Side-chain swaps in a minibinder against an RHS-family protein

The target is an RHS-family protein from Bacillales, possibly a single domain of it. Its site consists mostly of loops, with some strand residues and a little helix.

Target sequence: MEDFTKEILETKPMNSPLPKKWYDKGGKISIDSDGTWTYTNKSGVSVRYPDGFPDFTPFMHPNVKPVKIEIQSPKNNPKDFENANKEAKLTKDTDPPIIDIRRPPEGYTWHHHQDGKTMMLVDEDIHREFRHIGGQSKVNGKNK

Starting binder, 63 residues: NLEAIFRELTKYYSAYDLFKIIRRRGIEAGGEDPDLLELLKISQKVAYEQRMKVHGEFFGLNQ

Predicted complex (target, then binder):
């Protein structure tokens, strides 16, 4: 049932985990009739990849709407976090609170939406798990 | 039914906050409790709905 043809594997979302490593961790993968991949981890958490990008909408902080900023990354990623925190009006006294204006609130991260201008405050662990390419570079992580 | 109960709870807690609790309880139960697995699916669906109301408004999808 997990036999992915070469043709199907060529439709893998670019920003998704490697299927073999995902299954090795007890995960599952499904592809719906419109070609959208869904990765489900061992504990039952699912992320859909419409148009090849992960949709973290279910995992956004409940009190923080998406914000639009002038993206400074890759040159100045902490500036993007600072601008997102400010645009979302987060302080040490809000829910969520921030400790450092140049960092996301604890337990979350600012996800760069594929539109190139929107930031979404998303569960840090889920964002890391489903945006990672399965640690492939880390396994071979030495330079030549 | 489980979904109706879950949606009633979202009057007091966000669907995402409930998702976190259900996920933790499911892991503690060994990951095979069918009611917790079903509630986990429900929580993700409802969290998506709640965020799409907010997300759609932000992108003009409520028009």
């Amino acid at each position: 049932m997990e036999d992915f043809t070469k043709e199907i594997l060529e439709t893998k979302p670019m920003n998704s985990p490697l299927p073999k490593k995902w299954y090795d961790k007890g995960g599952k993968i499904s592809i719906d009739s419109d070609g959208t991949w869904t990765y489900t981890n061992k504990s039952g958490v699912s992320v859909r990849y419409p148009d090849g990008f992960p949709d973290f909408t279910p995992f956004m902080h409940p009190n923080v709407k998406p914000v639009k900023i002038e993206i400074q990354s890759p040159k100045n990623n902490p500036k993007d976090f600072e601008n997102a925190n400010k645009e979302a009006k987060l302080t040490k006294d809000t829910d969520p609170p921030i400790i450092d204006i140049r960092r996301p609130p604890e337990g979350y991260t600012w996800h760069h939406h594929q539109d190139g201008k929107t930031m979404m405050l998303v569960d840090e662990d889920i964002h890391r798990e489903f945006r990672h390419i399965g640690g492939q570079s880390k396994v071979n992580g030495k330079n030549k | 039914n489980l979904e109706a109960i879950f949606r009633e709870l979202t009057k007091y807690y966000s669907a995402y906050d409930l998702f976190k609790i259900i996920r933790r309880r499911g892991i503690e139960a060994g990951g095979e409790d069918p009611d917790l697995l079903e509630l986990l699916k429900i929580s993700q669906k409802v969290a998506y709905e709640q965020r799409m109301k907010v997300h759609g408004e932000f992108f003009g999808l409520n028009q």

The binder meets the site mainly through helices 2 and 3. Every structure and effect described here is a computed prediction, not a measurement. Each variant is built from and compared with the parent, the best design so far.

Q: Would R23L with F59M be a step backward for this binder?

A: Yes, predicted binding worsens sharply. In the parent, Arg23 hydrogen-bonds to target Ser43 and rests against Val45, while binder Phe59 touches target Thr118. The variant cannot be placed reliably. Leucine cannot make that hydrogen bond, but either swap could be responsible.

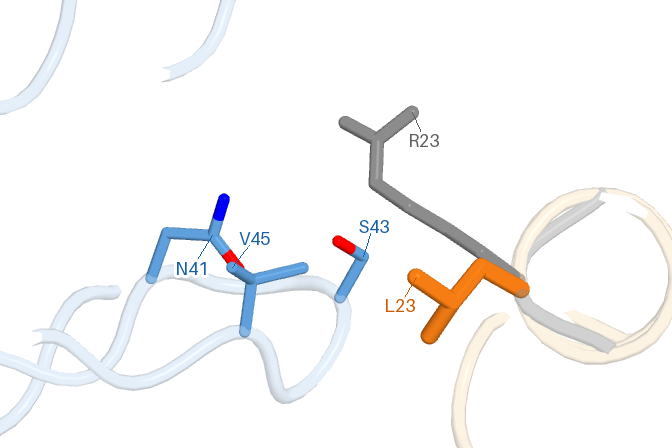
R23L, overlaid on the parent's pose near target Asn41, Ser43 and Val45, with the old side chain gray, the new orange and the target's residues blue. In every panel, a dashed line is a polar contact in that particular model; the text follows the consensus of the predictions, so the two can differ.

Q: Is the Y16I and R51K variant an improvement or a regression?

A: A predicted regression. Ile16 keeps tyrosine's contacts with target Phe59 and Pro62 but loses Tyr108 and the hydrogen bond to Asp123. Binder Lys51 bonds to the target backbone at Met60 instead of Pro62 and Val64. Both side chains are shorter, and the lost reach may matter.

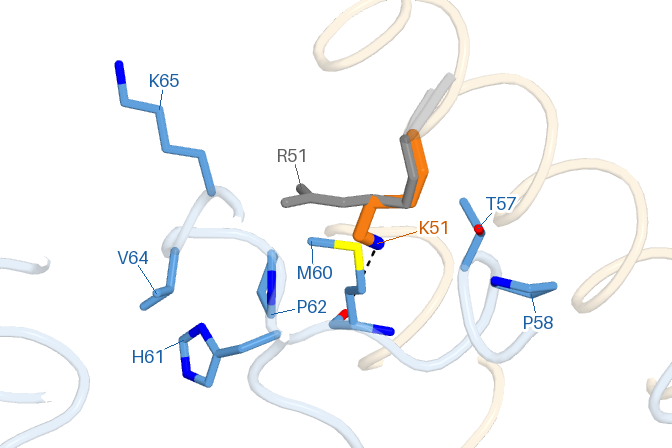
R51K near target Thr57, Met60, Pro62 and Val64.

Q: Does F19M with R23H improve predicted binding?

A: No, it makes it much worse. The parent's Phe19 fills a hydrophobic patch of target Val45, Phe59 and Ile126. Losing that ring, or binder Arg23's reach to target Ser43, could be costly, though the new pose is too uncertain to tell.

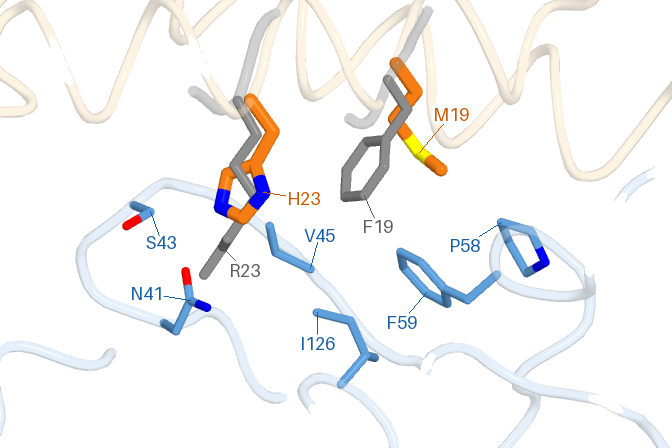
F19M and R23H near target Ser43, Val45, Phe59 and Ile126.

Q: Up, down, or flat: modelled binding after R23I and Q44E?

A: Far down, with no dependable pose. Binder Gln44 hydrogen-bonds to the target backbone at Gly44 and Ser46. Glutamate adds a charge and cannot donate hydrogen bonds, which may suit that spot poorly, but binder Arg23 is lost too.

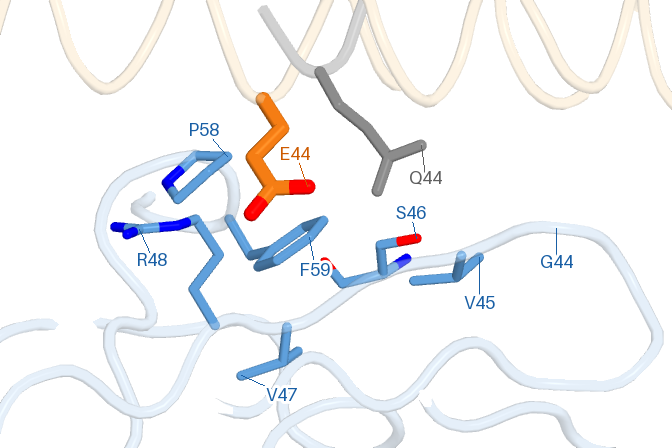
Q44E, overlaid on the parent's pose near target Gly44, Val45 and Ser46.

Q: How do S14A and Y16F affect predicted affinity?

A: It decreases. Binder Ala14 touches target Pro62 just as serine does. Binder Phe16 loses tyrosine's contact with target Pro62 and its hydrogen bond to Asp123. The missing hydroxyl is the likelier cause, although the pair does not isolate it.

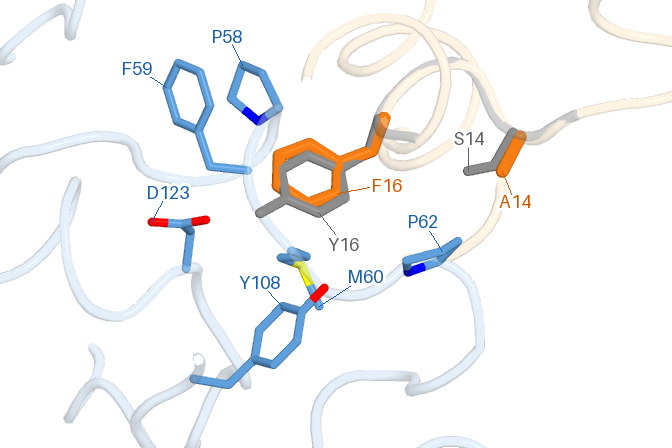
S14A and Y16F near target Pro62, Tyr108 and Asp123.

Q: Does K20L with L40Q hurt or help computed binding?

A: It hurts. Leu20 gives up lysine's hydrogen bond to target Tyr108 and only grazes Asp123. Binder Gln40 keeps target Gly44 and adds Val45, but binder Gln44 loses its bond to that glycine. The added packing may not repay the lost hydrogen bonds.

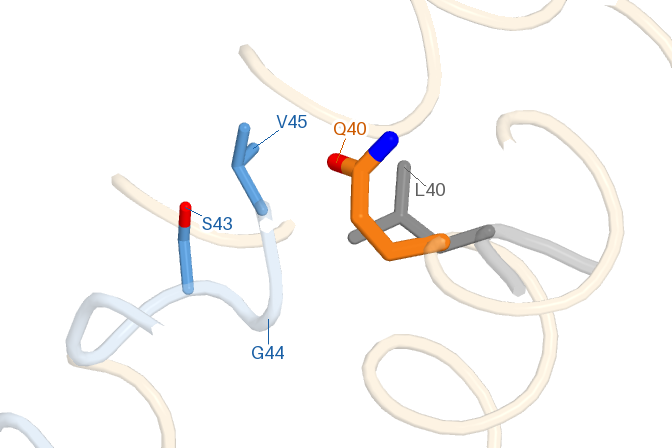
L40Q beside target Ser43, Gly44 and Val45.

Q: Would F19H with Y48F be a step backward?

A: Yes, a large one in the prediction, leaving the binder's placement uncertain. His19 would put a polar ring into the target's hydrophobic patch, a plausible penalty. Binder Tyr48, which lies against target Thr57 and Pro58, also loses its hydroxyl.

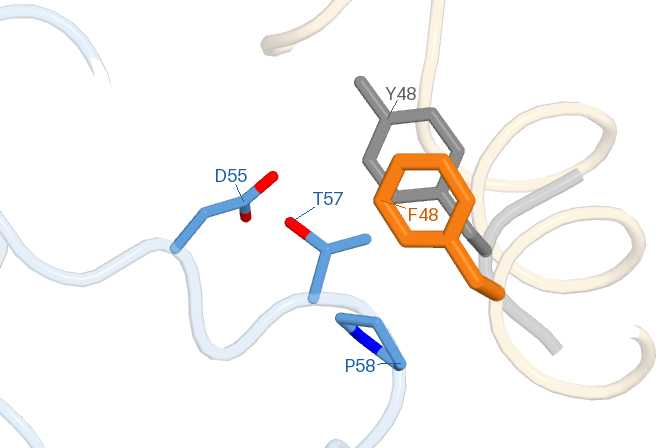
Y48F near target Asp55, Thr57 and Pro58.

Q: Is the Q44T and E57H variant an improvement or a regression?

A: Neither; it is predicted to perform on par, so the parent stays. Binder Thr44 lacks glutamine's backbone bonds but sits against target Pro58 and Phe59, suggesting that packing can stand in for them. Binder position 57 makes no lasting contact either way.

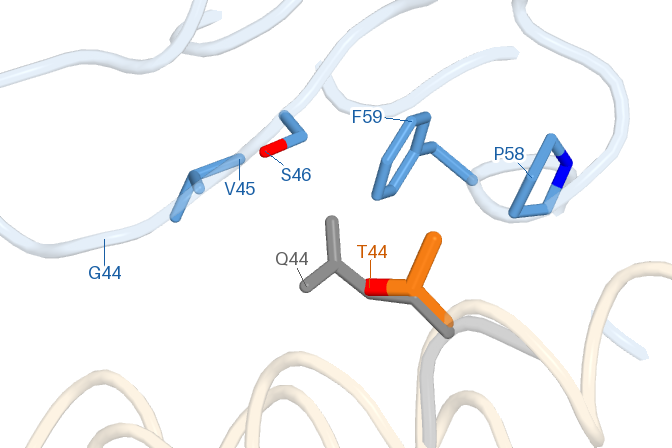
Q44T near target Gly44, Ser46, Pro58 and Phe59.

Q: Does L40H improve predicted binding?

A: No, it makes it far worse. The parent's Leu40 lies against target Gly44, and the variant finds no convincing pose. A rigid, polar ring may fit badly so close to the target backbone.

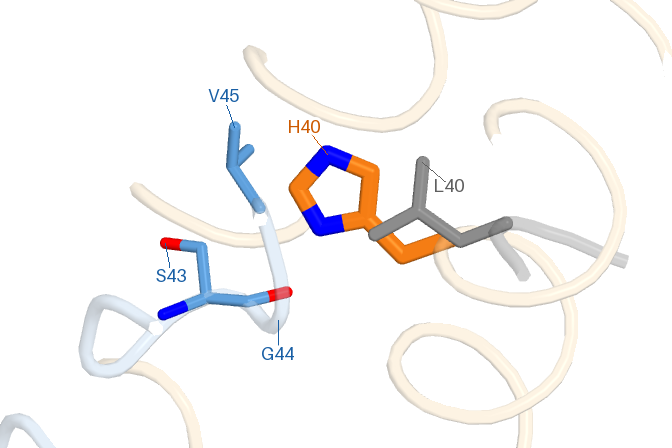
L40H beside target Ser43, Gly44 and Val45.

Q: Up, down, or flat: expected binding after Q44N and V54A?

A: Steeply down, with no trustworthy pose. Binder Val54 only brushes target Lys65. Asparagine may be too short for glutamine's backbone bonds while lacking threonine's methyl group for packing, but the contacts cannot confirm this.

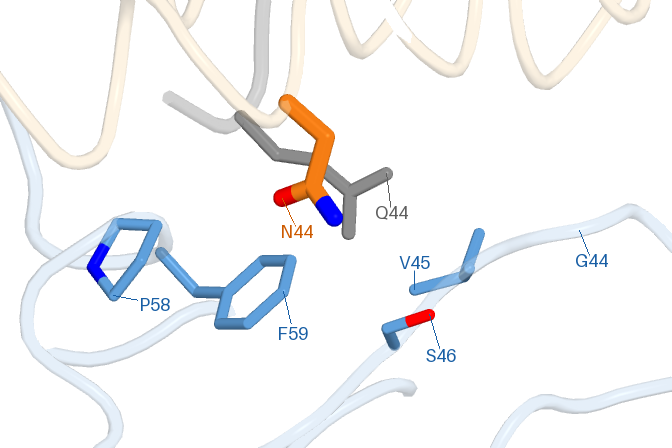
Q44N near target Gly44, Ser46 and Phe59.

Q: How does H55L affect predicted affinity?

A: It increases, and this variant becomes the parent. Binder His55 touches only target Pro66, whereas leucine also reaches Thr57 and Met60. Binder Met52 gains contact with target Thr57 as well. A nonpolar side chain appears better matched to this largely hydrophobic surface.

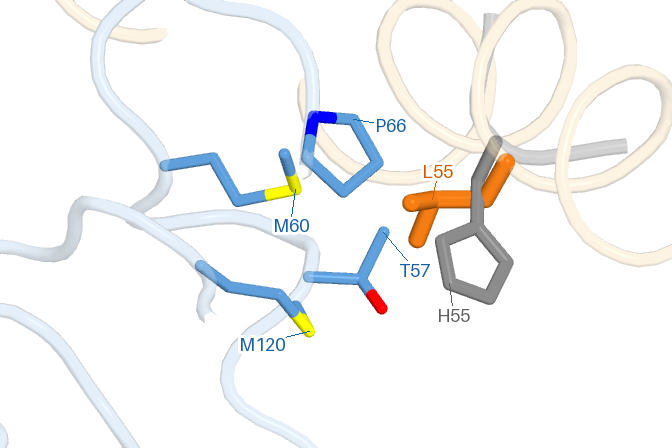
H55L near target Thr57, Met60, Pro66 and Met120.

Q: Does I27R with L40M hurt or help modelled binding?

A: It helps, and both swaps carry forward. Binder Arg27 touches target Ser43 more lightly than isoleucine does, and binder position 40 shifts from target Gly44 to Val45. Binder Arg23 leaves that valine to form a salt bridge with target Asp123. This indirect charge pairing may explain the gain, which cannot be assigned to either swap.

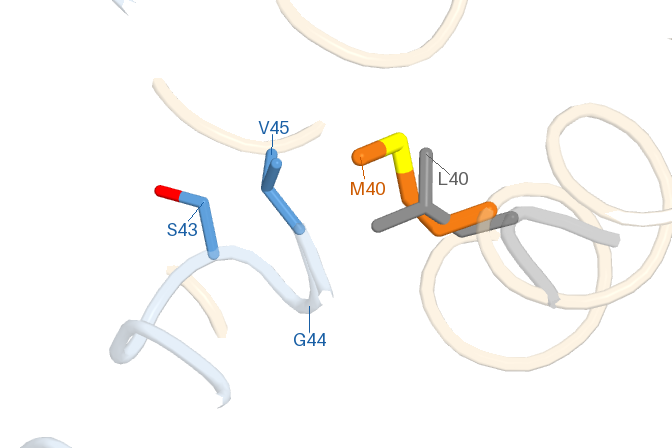
L40M beside target Ser43, Gly44 and Val45.

Q: Would L55H with F58W be a step backward?

A: Yes, predicted binding worsens. The parent's Leu55 contacts target Thr57, Met60, Pro66 and Met120, while histidine just skims Pro66. Binder Trp58 keeps that proline but loses phenylalanine's contacts with target Val67, Lys68 and Thr118. Thinner packing is the likely cost, despite the larger ring.

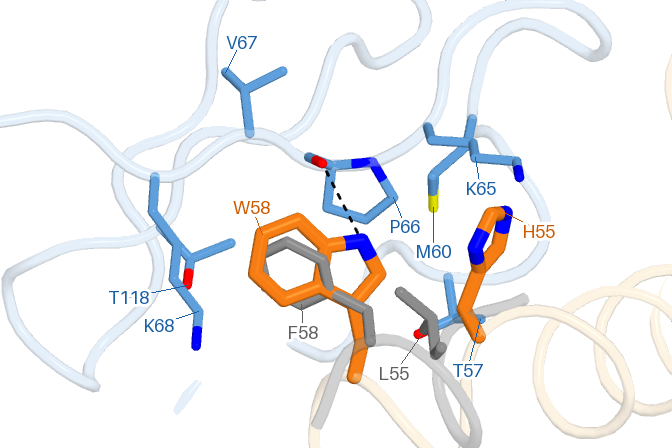
L55H and F58W near target Met60, Pro66, Val67 and Lys68.

Q: Is the Y16E and A47Y variant an improvement or a regression?

A: A severe predicted regression, with no reliable placement. Binder Glu16 would replace an aromatic ring with a negative charge near target Asp123, and tyrosine may crowd the spot where binder Ala47 meets target Pro58. Either could disrupt the interface.

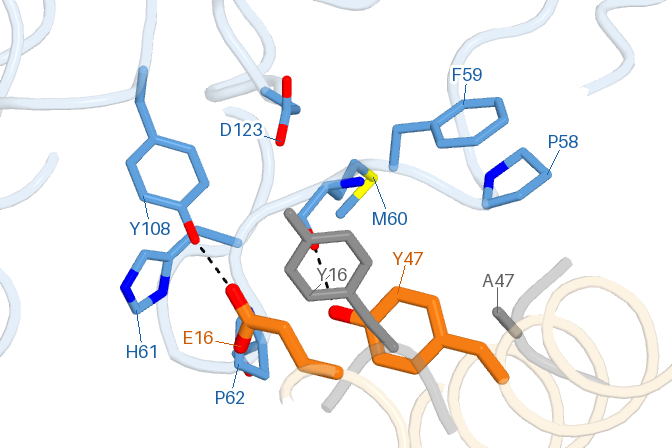
Y16E and A47Y near target Pro58, Phe59, Tyr108 and Asp123.

Q: Does F59K improve computed binding?

A: No, it makes it worse. The parent's Phe59 rests on target His113 and Thr118, whereas lysine finds no steady partner. Binder Leu55 also loses target Thr57 and Met120, suggesting that the ring helps seat this end of helix 3.

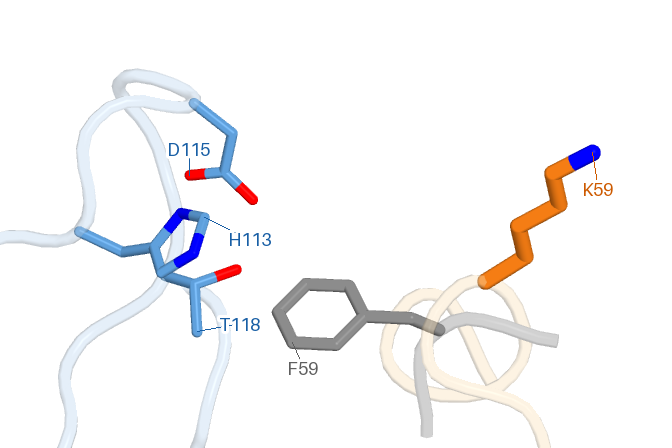
F59K near target His113, Asp115 and Thr118.

Q: Up, down, or flat: predicted binding after M40L and R51W?

A: Flat, so the parent stays. Binder Leu40 returns to target Gly44. Binder Trp51 loses arginine's backbone bond to target Pro62 but keeps its packing and adds Lys65, while binder Leu55 loses target Thr57 and Met60. Gains and losses seem to cancel.

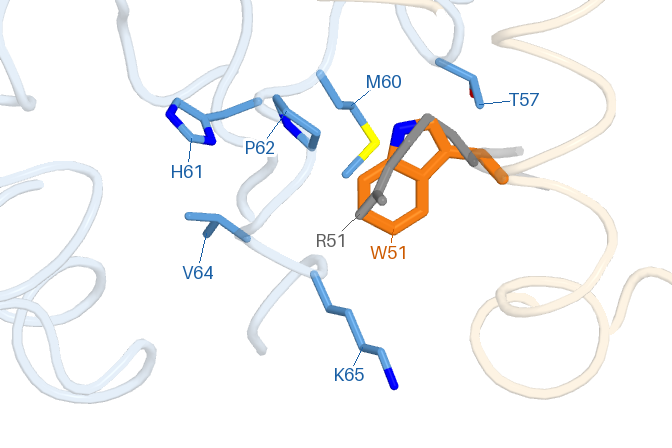
R51W near target Thr57, Met60, Pro62 and Lys65.

Q: How do G26L and R51N affect predicted affinity?

A: It increases, and both swaps are kept. Binder Leu26 reaches target Ser43, where glycine has no steady contact. Binder Asn51 still touches target Thr57 and Met60 but bonds to the backbone of Thr57 instead of Pro62. Binder Met40 loses target Val45. The new packing, the relocated bond or leucine's greater preference for helices could each contribute.

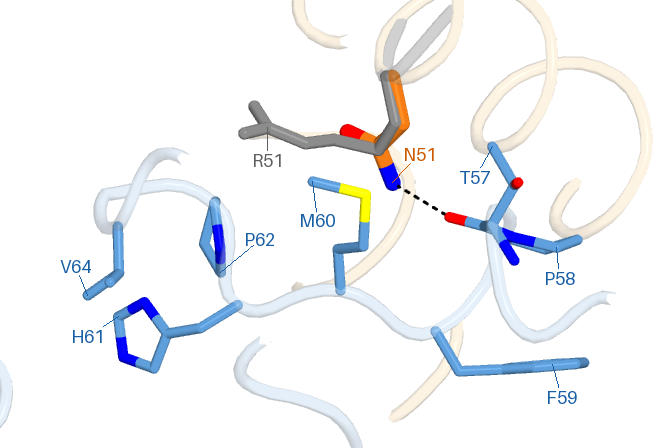
R51N near target Thr57, Met60 and Pro62.

The best design carries G26L, I27R, L40M, R51N and H55L. It is predicted to be far better than the start, with a confidently modelled interface.

Final sequence: NLEAIFRELTKYYSAYDLFKIIRRRLREAGGEDPDLLELMKISQKVAYEQNMKVLGEFFGLNQ

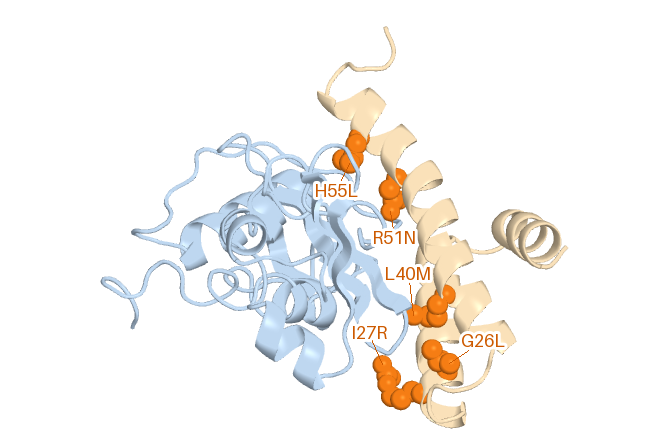
The whole final complex, with the target pale blue, the binder pale orange and side chains that differ from the start as orange spheres.

On binder helix 2, the predictions favor aromatic packing flanked by polar links. Binder Tyr16 and Phe19 both lie against target Phe59, with the tyrosine hydroxyl bonded to target Asp123. Binder Arg23 pairs with the same aspartate, and binder Lys20 bonds to target Tyr108. Every variant replacing one of these four fares worse, though always with two swaps at once.

On helix 3, the clearest predicted preferences are hydrophobic: leucine over histidine at 55 and phenylalanine over lysine at 59, with binder Tyr48 and Phe58 extending the packing. Binder position 44 appears to accept glutamine or threonine, and 51 takes quite different side chains that stay against target Thr57 and Met60. The binder's Leu26 with Asn51, and Arg27 with Met40, are favored as pairs.

The predictions argue directly against histidine at binder position 40. Less certainly, because the evidence comes from paired swaps, they discourage an acid at 16, a polar ring at 19, glutamate or asparagine at 44, and extra bulk at 47 or 58.